# Designing a minibinder for an Arthrobacter serine/threonine protein phosphatase

How does a small protein grip a surface that offers both exposed backbone and greasy side chains? Backbone groups need well-aligned hydrogen-bond partners, while nonpolar side chains need a complementary shape. Our target, a serine/threonine protein phosphatase from Arthrobacter, poses both problems at one site.

Target sequence, possibly a single domain: MVTPLPAQNTFDHLRSSDGEHVGYINLTQDGRFVPFDLLHRQRAEPMDLDEAENLLDELGLRMFTEDWWLIRDGQQEKVLICEIRRDSISVARAMPGTIAKSVDLTETIDLPLPTDRLVQTGQSA

Starting binder, 65 residues: SPLEEKYELRLYPTYVILIDKIRKLMFVIETKKQFYSVLKKNGYSKKEILELAKMKGILNHPIFQ

The predicted pose of the binder on its target:
Amino acid sequence: MVTPLPAQNTFDHLRSSDGEHVGYINLTQDGRFVPFDLLHRQRAEPMDLDEAENLLDELGLRMFTEDWWLIRDGQQEKVLICEIRRDSISVARAMPGTIAKSVDLTETIDLPLPTDRLVQTGQSA
Amino acid sequence: SPLEEKYELRLYPTYVILIDKIRKLMFVIETKKQFYSVLKKNGYSKKEILELAKMKGILNHPIFQ
């Protein structure tokens, strides 16, 4: 099940070292902070602001270098993330090989965010 | 520039993304070795690779230092 980012009290988080947008932080009614990554996925239970900021800073933009799997027709296909926008993500089939991650941009697939069709290896399909 | 018409770079602290607009290929390059190896594997000539290596965003990037 995927849930959208909370509509209220959700703020962009920019990494202080370089100003890159690395996720979102939601302020709960009880004054705690919930970190969400660029795919709108909750990454921890409510915590202190500094903890949420540090978590997102460490996650950074590693998503482009990690392995991802697209779920389609009951099967998993290895993909790379080509672009992340606020409310969508573009992925493409990973070309075979191990030298460097590579994709053919003629067959990109756009998905709305959040999505349950895109999983990482450690998340188990 | 003529190279910018053919290529796009996206620069990140620990890697670069190289997009070839003509061949419609995208590479996620985390090391200097990956840069040369993946371009060679994908049929880029030695001249093309050396020209790409001199692009400002690549030449000055930490992974190539």
């Amino acid at each position: 099940m995927v849930t959208p980012l909370p509509a209220q009290n959700t703020f962009d988080h920019l990494r202080s070292s370089d100003g890159e947008h690395v996720g979102y932080i939601n302020l709960t009614q009880d004054g705690r902070f919930v970190p969400f990554d660029l795919l709108h996925r909750q990454r921890a239970e409510p915590m202190d602001l500094d903890e949420a900021e540090n978590l997102l800073d460490e996650l950074g933009l590693r998503m482009f270098t990690e392995d991802w799997w697209l779920i389609r027709d009951g099967q998993q296909e290895k993909v790379l993330i080509c672009e992340i926008r606020r409310d969508s993500i573009s992925v493409a089939r990973a070309m075979p090989g191990t030298i460097a991650k590579s994709v053919d941009l003629t067959e990109t697939i756009d998905l709305p965010l959040p999505t349950d069709r895109l999983v990482q290896t450690g998340q188990s399909a | 520039s003529p190279l910018e018409e053919k290529y796009e770079l996206r620069l990140y602290p620990t890697y670069v993304i190289l997009i070839d607009k003509i061949r419609k290929l995208m590479f996620v390059i985390e090391t200097k070795k990956q840069f040369y190896s993946v371009l060679k594997k994908n049929g880029y000539s030695k001249k093309e690779i050396l020209e790409l290596a001199k692009m400002k965003g690549i030449l000055n990037h930490p992974i190539f230092q």

The binder's third strand pairs its backbone with the target's Lys101, Val103 and Leu105. Its first two strands meet the target's Leu61, Phe64 and Cys82, and its second helix covers the target's Ile99 and Ala100. All structures and outcomes here are model predictions, so experiments might show something different. Each round makes replacements in the best design so far.

## Round 1: R10D, L25A and N42D

Binder Arg10 hydrogen-bonds to the backbone of target Cys82, Leu25 packs against target Met95, and Asn42 grazes that methionine. Benchmarked against the starting design, the variant ranks lower for predicted binding.

Neither aspartate holds a steady contact, Ala25 only brushes the target, and other packing loosens, including binder Ile17 against target Phe64. Lost reach and nonpolar surface may both contribute.

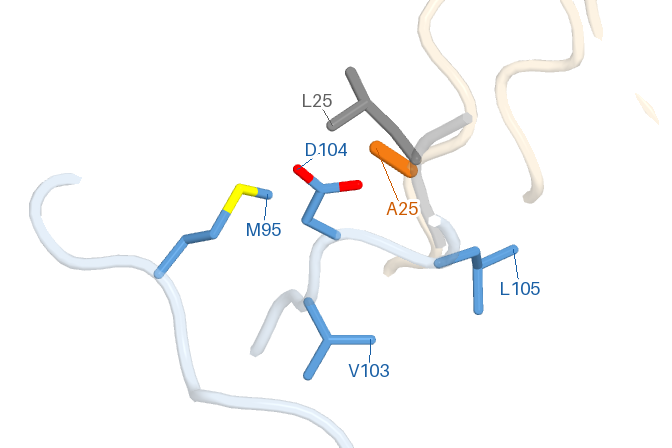
L25A near target Met95, Val103 and Leu105, with the old side chain gray, the new one orange and target residues blue. Each close-up shows one of several predicted models, with close polar atoms joined by dashes; the text follows the consensus of the predictions, so the two can differ.

## Round 2: Q34E

Binder Gln34 packs against target Ile99 and Ala100 and hydrogen-bonds to the Ile99 backbone. Predicted binding deteriorates sharply with Q34E.

No reliable bound arrangement emerges. Glutamate lacks glutamine's side-chain hydrogen-bond donor, which may matter in this particular design.

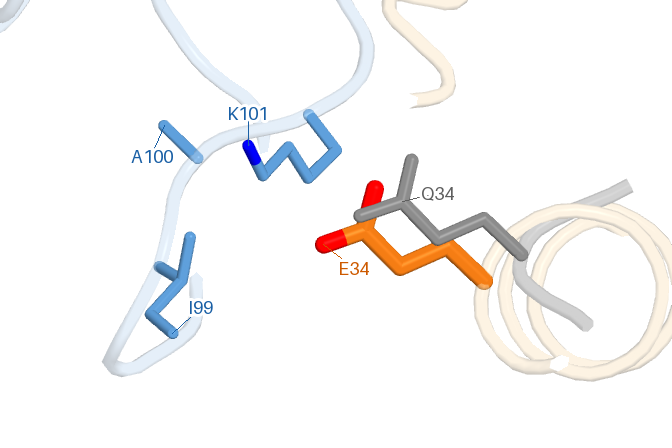
Q34E beside target Ile99, Ala100 and Lys101.

## Round 3: I17N, L25F and E30D

Binder Ile17, Leu25 and Glu30 touch target Phe64, Met95 and Thr65, respectively. Under these replacements, interaction is predicted to be strongly disfavoured.

The binder's placement becomes uncertain. Polar asparagine beside an aromatic ring is one suspect, but added bulk at 25 or shorter reach at 30 could also be responsible.

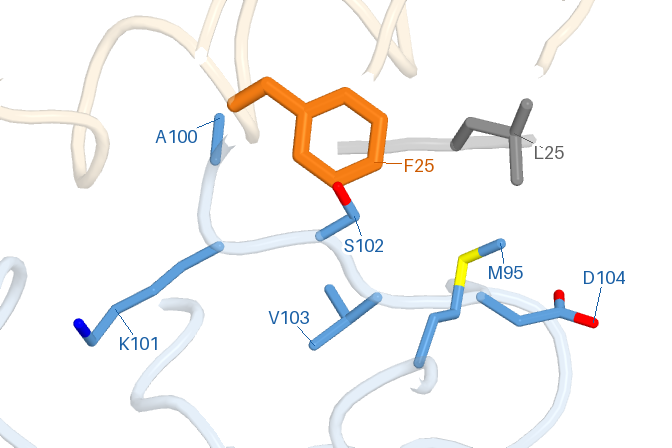
L25F, laid onto the earlier design's pose, near target Met95 and Ser102.

## Round 4: V38M

Binder Val38, on the second helix, rests against target Ile99 and Ala100. The V38M variant ranks far lower for predicted binding.

The model cannot dock it convincingly. Both side chains are nonpolar, so the likely problem is shape: methionine may be too long for this space.

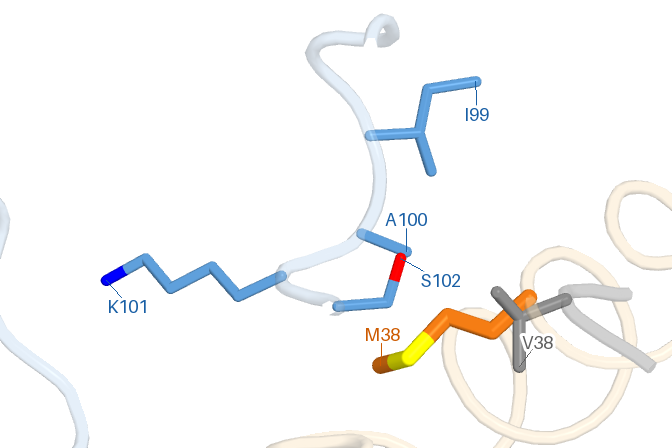
V38M beside target Ile99 and Ala100.

## Round 5: F27L, V38F and K41Y

Binder Phe27 lies against target Ser102, Val38 against target Ile99 and Ala100, and Lys41 against Ile99 too. Computed binding deteriorates steeply.

No dependable complex forms. Crowding at 38 would agree with round 4, although the other replacements may share the blame.

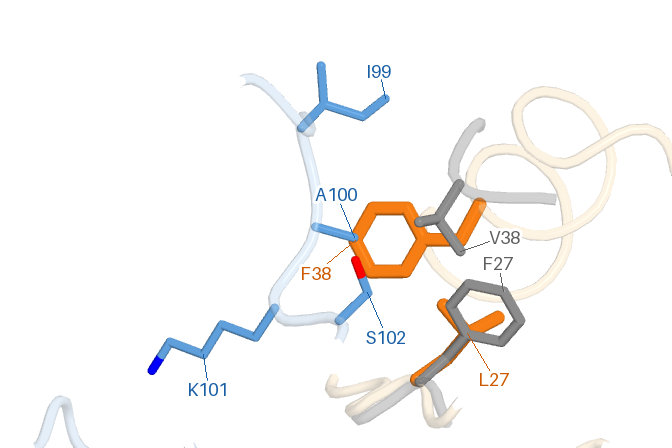
V38F and F27L near target Ile99, Ala100 and Ser102.

## Round 6: Y15I, M26I and S37T

Binder Tyr15 hydrogen-bonds to the backbone of target Leu61 and packs against Phe64 and Thr65. Binder Met26 covers target Cys82, Val103 and Leu105, while binder Ser37 touches target Ile99. Interaction is expected to be heavily disfavoured.

The model finds no trustworthy fit. All the new side chains branch close to the backbone, and isoleucine may replace neither a broad ring nor a flexible methionine well.

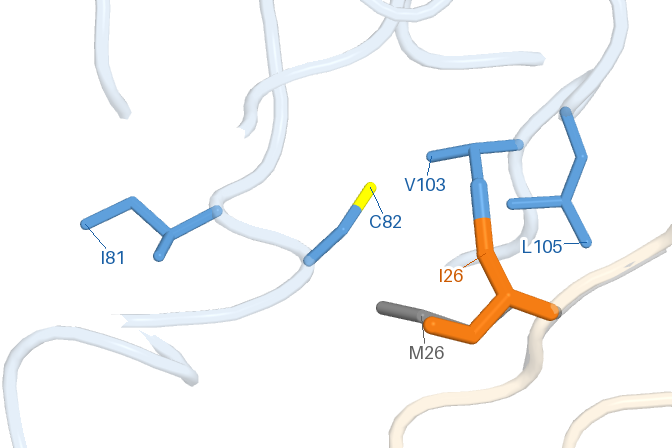
M26I near target Cys82, Val103 and Leu105.

## Round 7: N42Y

Binder Asn42 makes only glancing contact with target Met95. Benchmarked against the starting design, N42Y ranks higher for predicted binding and becomes the best design so far.

Tyr42 packs against target Met95 and Ser102, although binder Leu25 and Glu30 lose their packing. The larger ring probably covers surface that asparagine scarcely reaches.

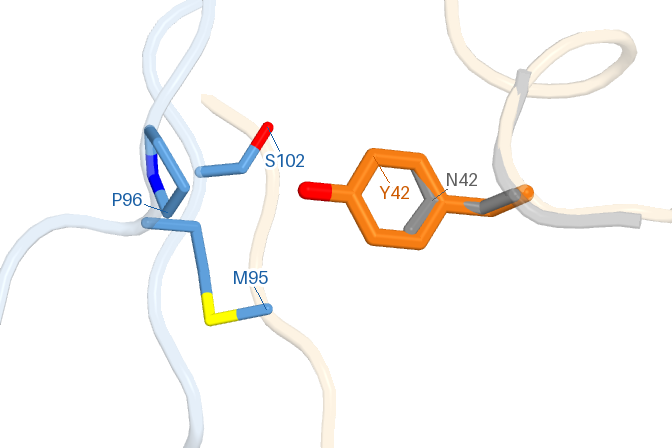
N42Y beside target Met95, Pro96 and Ser102.

## Round 8: S37K

In this design, binder Ser37 just brushes target Ile99. Predicted binding holds roughly steady with S37K, which is not adopted.

Lys37 does pack against Ile99, presumably through its hydrocarbon stem. An added contact need not bring a gain.

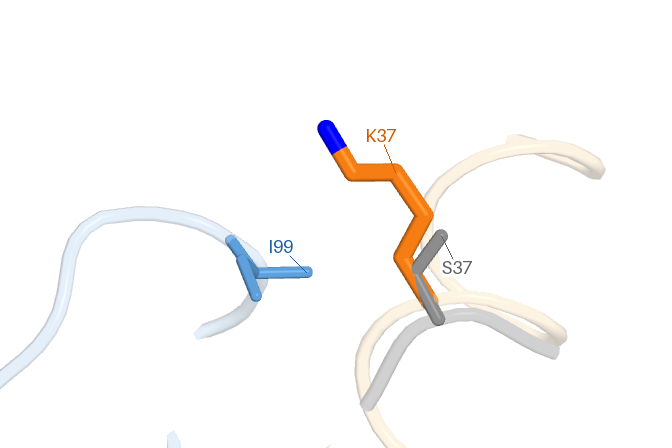
S37K beside target Ile99.

## Round 9: Y15F, E30Q and L39I

Binder Tyr15 still bonds to the target's Leu61 backbone and touches Phe64 and Thr65. Binder Glu30 and Leu39 have no steady contacts. Under this variant, interaction is predicted to be favoured, and all three replacements carry forward.

Phe15 packs against target Leu61, Phe64 and Thr65, so the hydroxyl appears dispensable. Gln30 reaches target Thr65, Ile39 makes no lasting contact, and binder Val38 loosens from the target. No single replacement can take the credit.

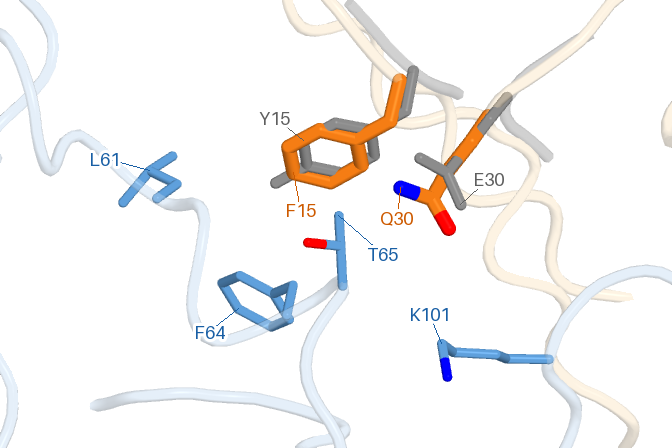
Y15F and E30Q near target Leu61, Phe64, Thr65 and Lys101.

## Round 10: Q34E and S37K

Binder Gln34 now packs only against target Ala100, without its earlier hydrogen bond, and Ser37 touches target Ile99. Benchmarked against the best design so far, the pair ranks higher for predicted binding and is kept.

Glu34 and Lys37 retain the same partners, so contacts do not explain the gain. Separately, in earlier designs, Q34E was very damaging and S37K neutral. Perhaps glutamate costs less once that hydrogen bond is gone, or the opposite charges, about a helical turn apart, stabilize the helix.

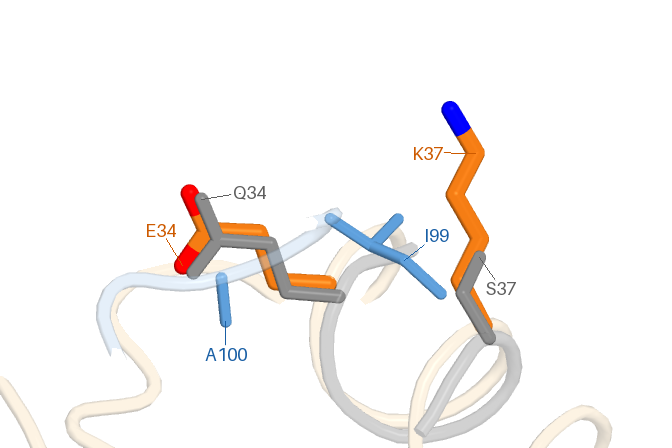
Q34E and S37K beside target Ile99 and Ala100.

## Round 11: P13I and L25Y

Binder Pro13, in a loop, grazes target Arg15 and Asp18, and binder Leu25 again packs against target Met95. Predicted binding deteriorates severely.

The docking is unreliable. Removing proline may loosen the loop, or a ring at 25 may crowd the interface, as is also possible in round 3.

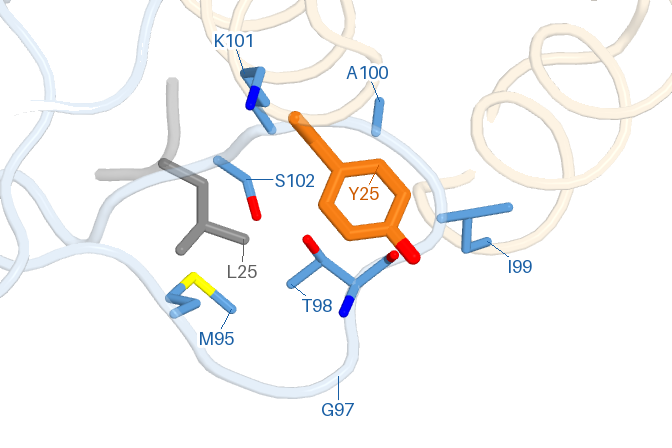
L25Y, laid onto the earlier design's pose, near target Met95 and Ser102.

## Round 12: Y12H, F15M and L25P

Binder Tyr12 and Phe15 share target Leu61, with Phe15 also covering Phe64 and Thr65. Binder Leu25 meets target Met95. Interaction is computed to be strongly disfavoured.

His12 keeps its contact, but Met15 loses Leu61 and Pro25 hardly reaches the target. Proline lacks a backbone NH and may also distort the pairing strand.

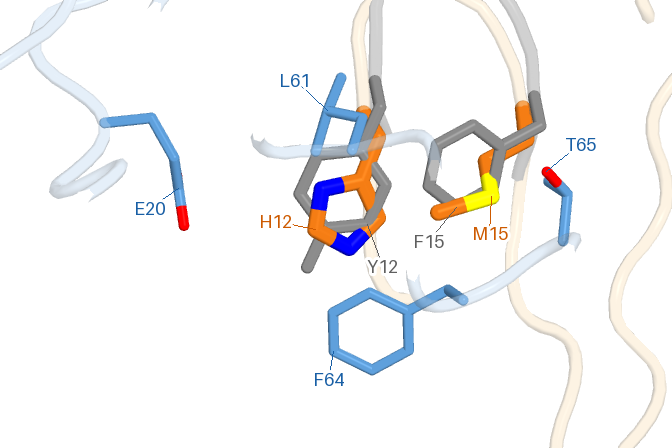
F15M and Y12H near target Leu61, Phe64 and Thr65.

## Round 13: L25Q and E34L

Binder Leu25 contacts target Met95, and binder Glu34 contacts target Ala100. The variant ranks far below the best design so far for predicted binding.

Yet contacts grow: Gln25 keeps Met95, both it and binder Met26 hydrogen-bond to target Ser102, and Leu34 adds target Ile99. These contacts do not explain the loss, though burying a polar amide or breaking a Glu34–Lys37 pairing within the binder might.

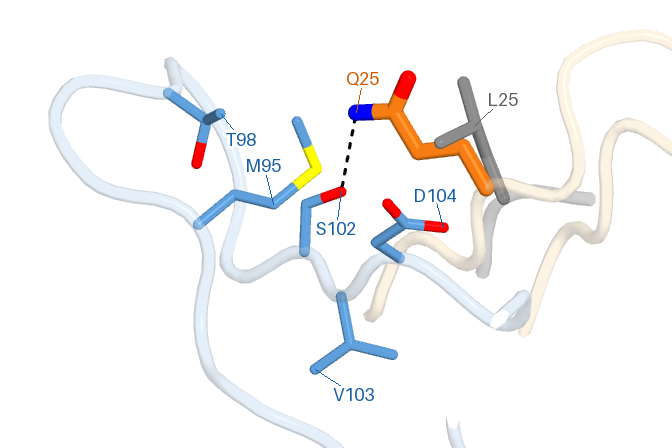
L25Q near target Met95 and Ser102.

## Round 14: K24R and E34R

Binder Lys24 pairs its backbone with target Leu105 and packs against Thr106, while binder Glu34 rests on target Ala100. Expected binding deteriorates greatly.

No credible complex emerges. Arg34 could repel the binder's own Lys37, or the broader arginine may fit poorly at 24.

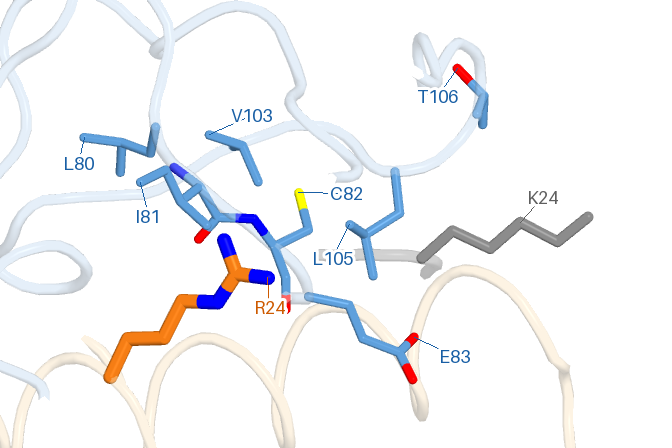
K24R, laid onto the earlier design's pose, near target Leu105 and Thr106.

## Round 15: K24E, E34T and V38M

Binder Lys24 meets target Leu105 and Thr106, Glu34 meets target Ala100, and Val38 now only skims target Ile99 and Ala100. Interaction is predicted to be strongly disfavoured.

The binder has no well-defined placement. V38M was damaging alone in round 4, so this result says little about the charge changes.

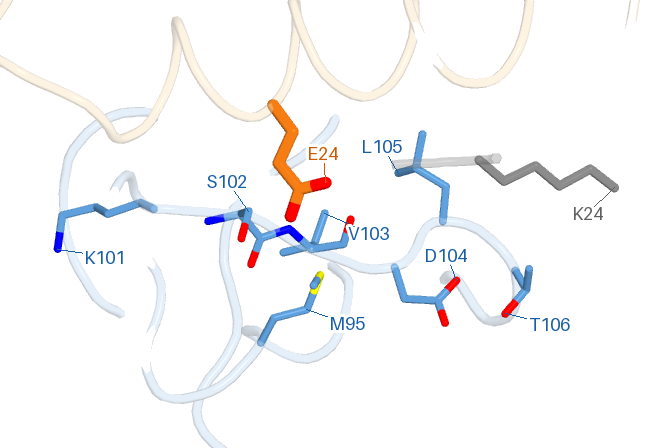
K24E, laid onto the earlier design's pose, near target Asp104, Leu105 and Thr106.

## Round 16: F15W

Binder Phe15 covers target Leu61, Phe64 and Thr65. F15W ranks about equally for predicted binding, so phenylalanine stays.

Trp15 touches the same residues, suggesting that this patch accepts a larger ring without rewarding it.

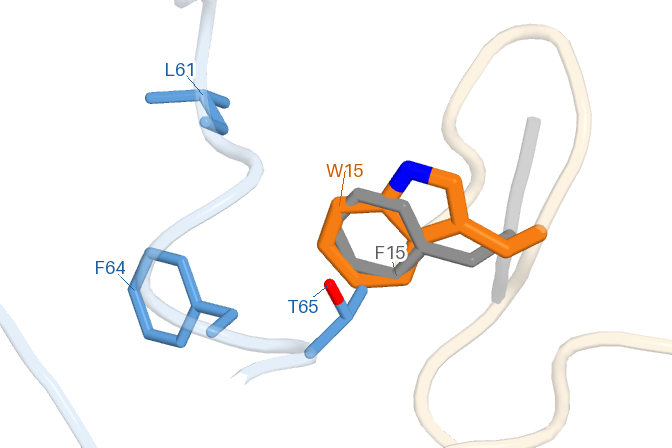
F15W beside target Leu61, Phe64 and Thr65.

## Round 17: E34F and K37V

Binder Glu34 and Lys37 pack against target Ala100 and Ile99, respectively. Predicted binding deteriorates sharply versus the best design so far.

Val37 keeps Ile99, but Phe34 finds no steady partner and binder Gln30 loses target Thr65. Losing the proposed charge pair may contribute.

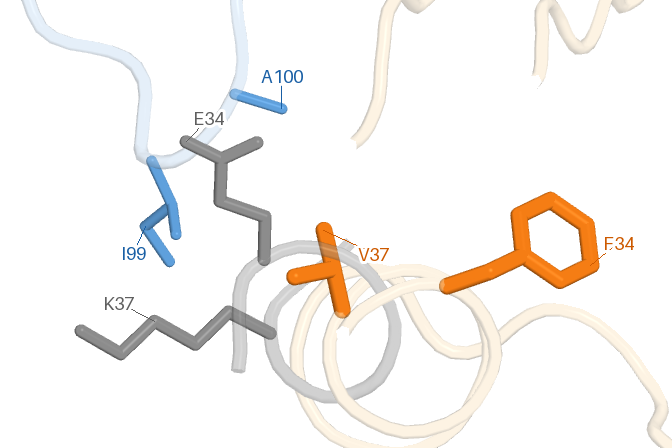
K37V and E34F near target Ile99 and Ala100.

## What this target wants from a binder

The best design overall comes from round 10. It carries Y15F, E30Q, Q34E, S37K, L39I and N42Y, and ranks far above the start for predicted binding, with a confidently modelled interface.

Final sequence: SPLEEKYELRLYPTFVILIDKIRKLMFVIQTKKEFYKVIKKYGYSKKEILELAKMKGILNHPIFQ

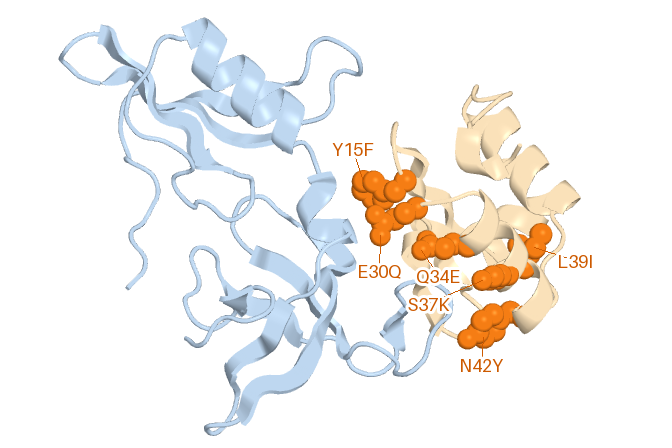
The final complex, with the target pale blue, the binder pale orange and side chains that differ from the start as orange spheres.

The predictions favor an intact third strand, with binder Lys24, Met26 and Val28 pairing with the backbone of target Leu105, Val103 and Lys101. Binder Arg10 keeps its hydrogen bond to target Cys82, and Leu25 suits target Met95, although neither position is ever changed alone.

Against the target's Leu61, Phe64 and Thr65, they favor an aromatic ring at binder position 15, supported by Tyr12, Ile17 and Gln30. Near target Ile99 and Ala100, they favor binder Glu34 together with Lys37, alongside Lys41 and a compact Val38. Tyrosine at 42 is the only replacement to improve predicted binding by itself, though it is not among the final model's steady contacts.

The predictions argue against lengthening residue 38 and, less directly, against proline, rings or polar groups at 25, nonaromatic residues at 15, and separating Glu34 from Lys37. Throughout, extra contacts alone do not guarantee better predicted binding, and a replacement's effect can depend on the sequence around it.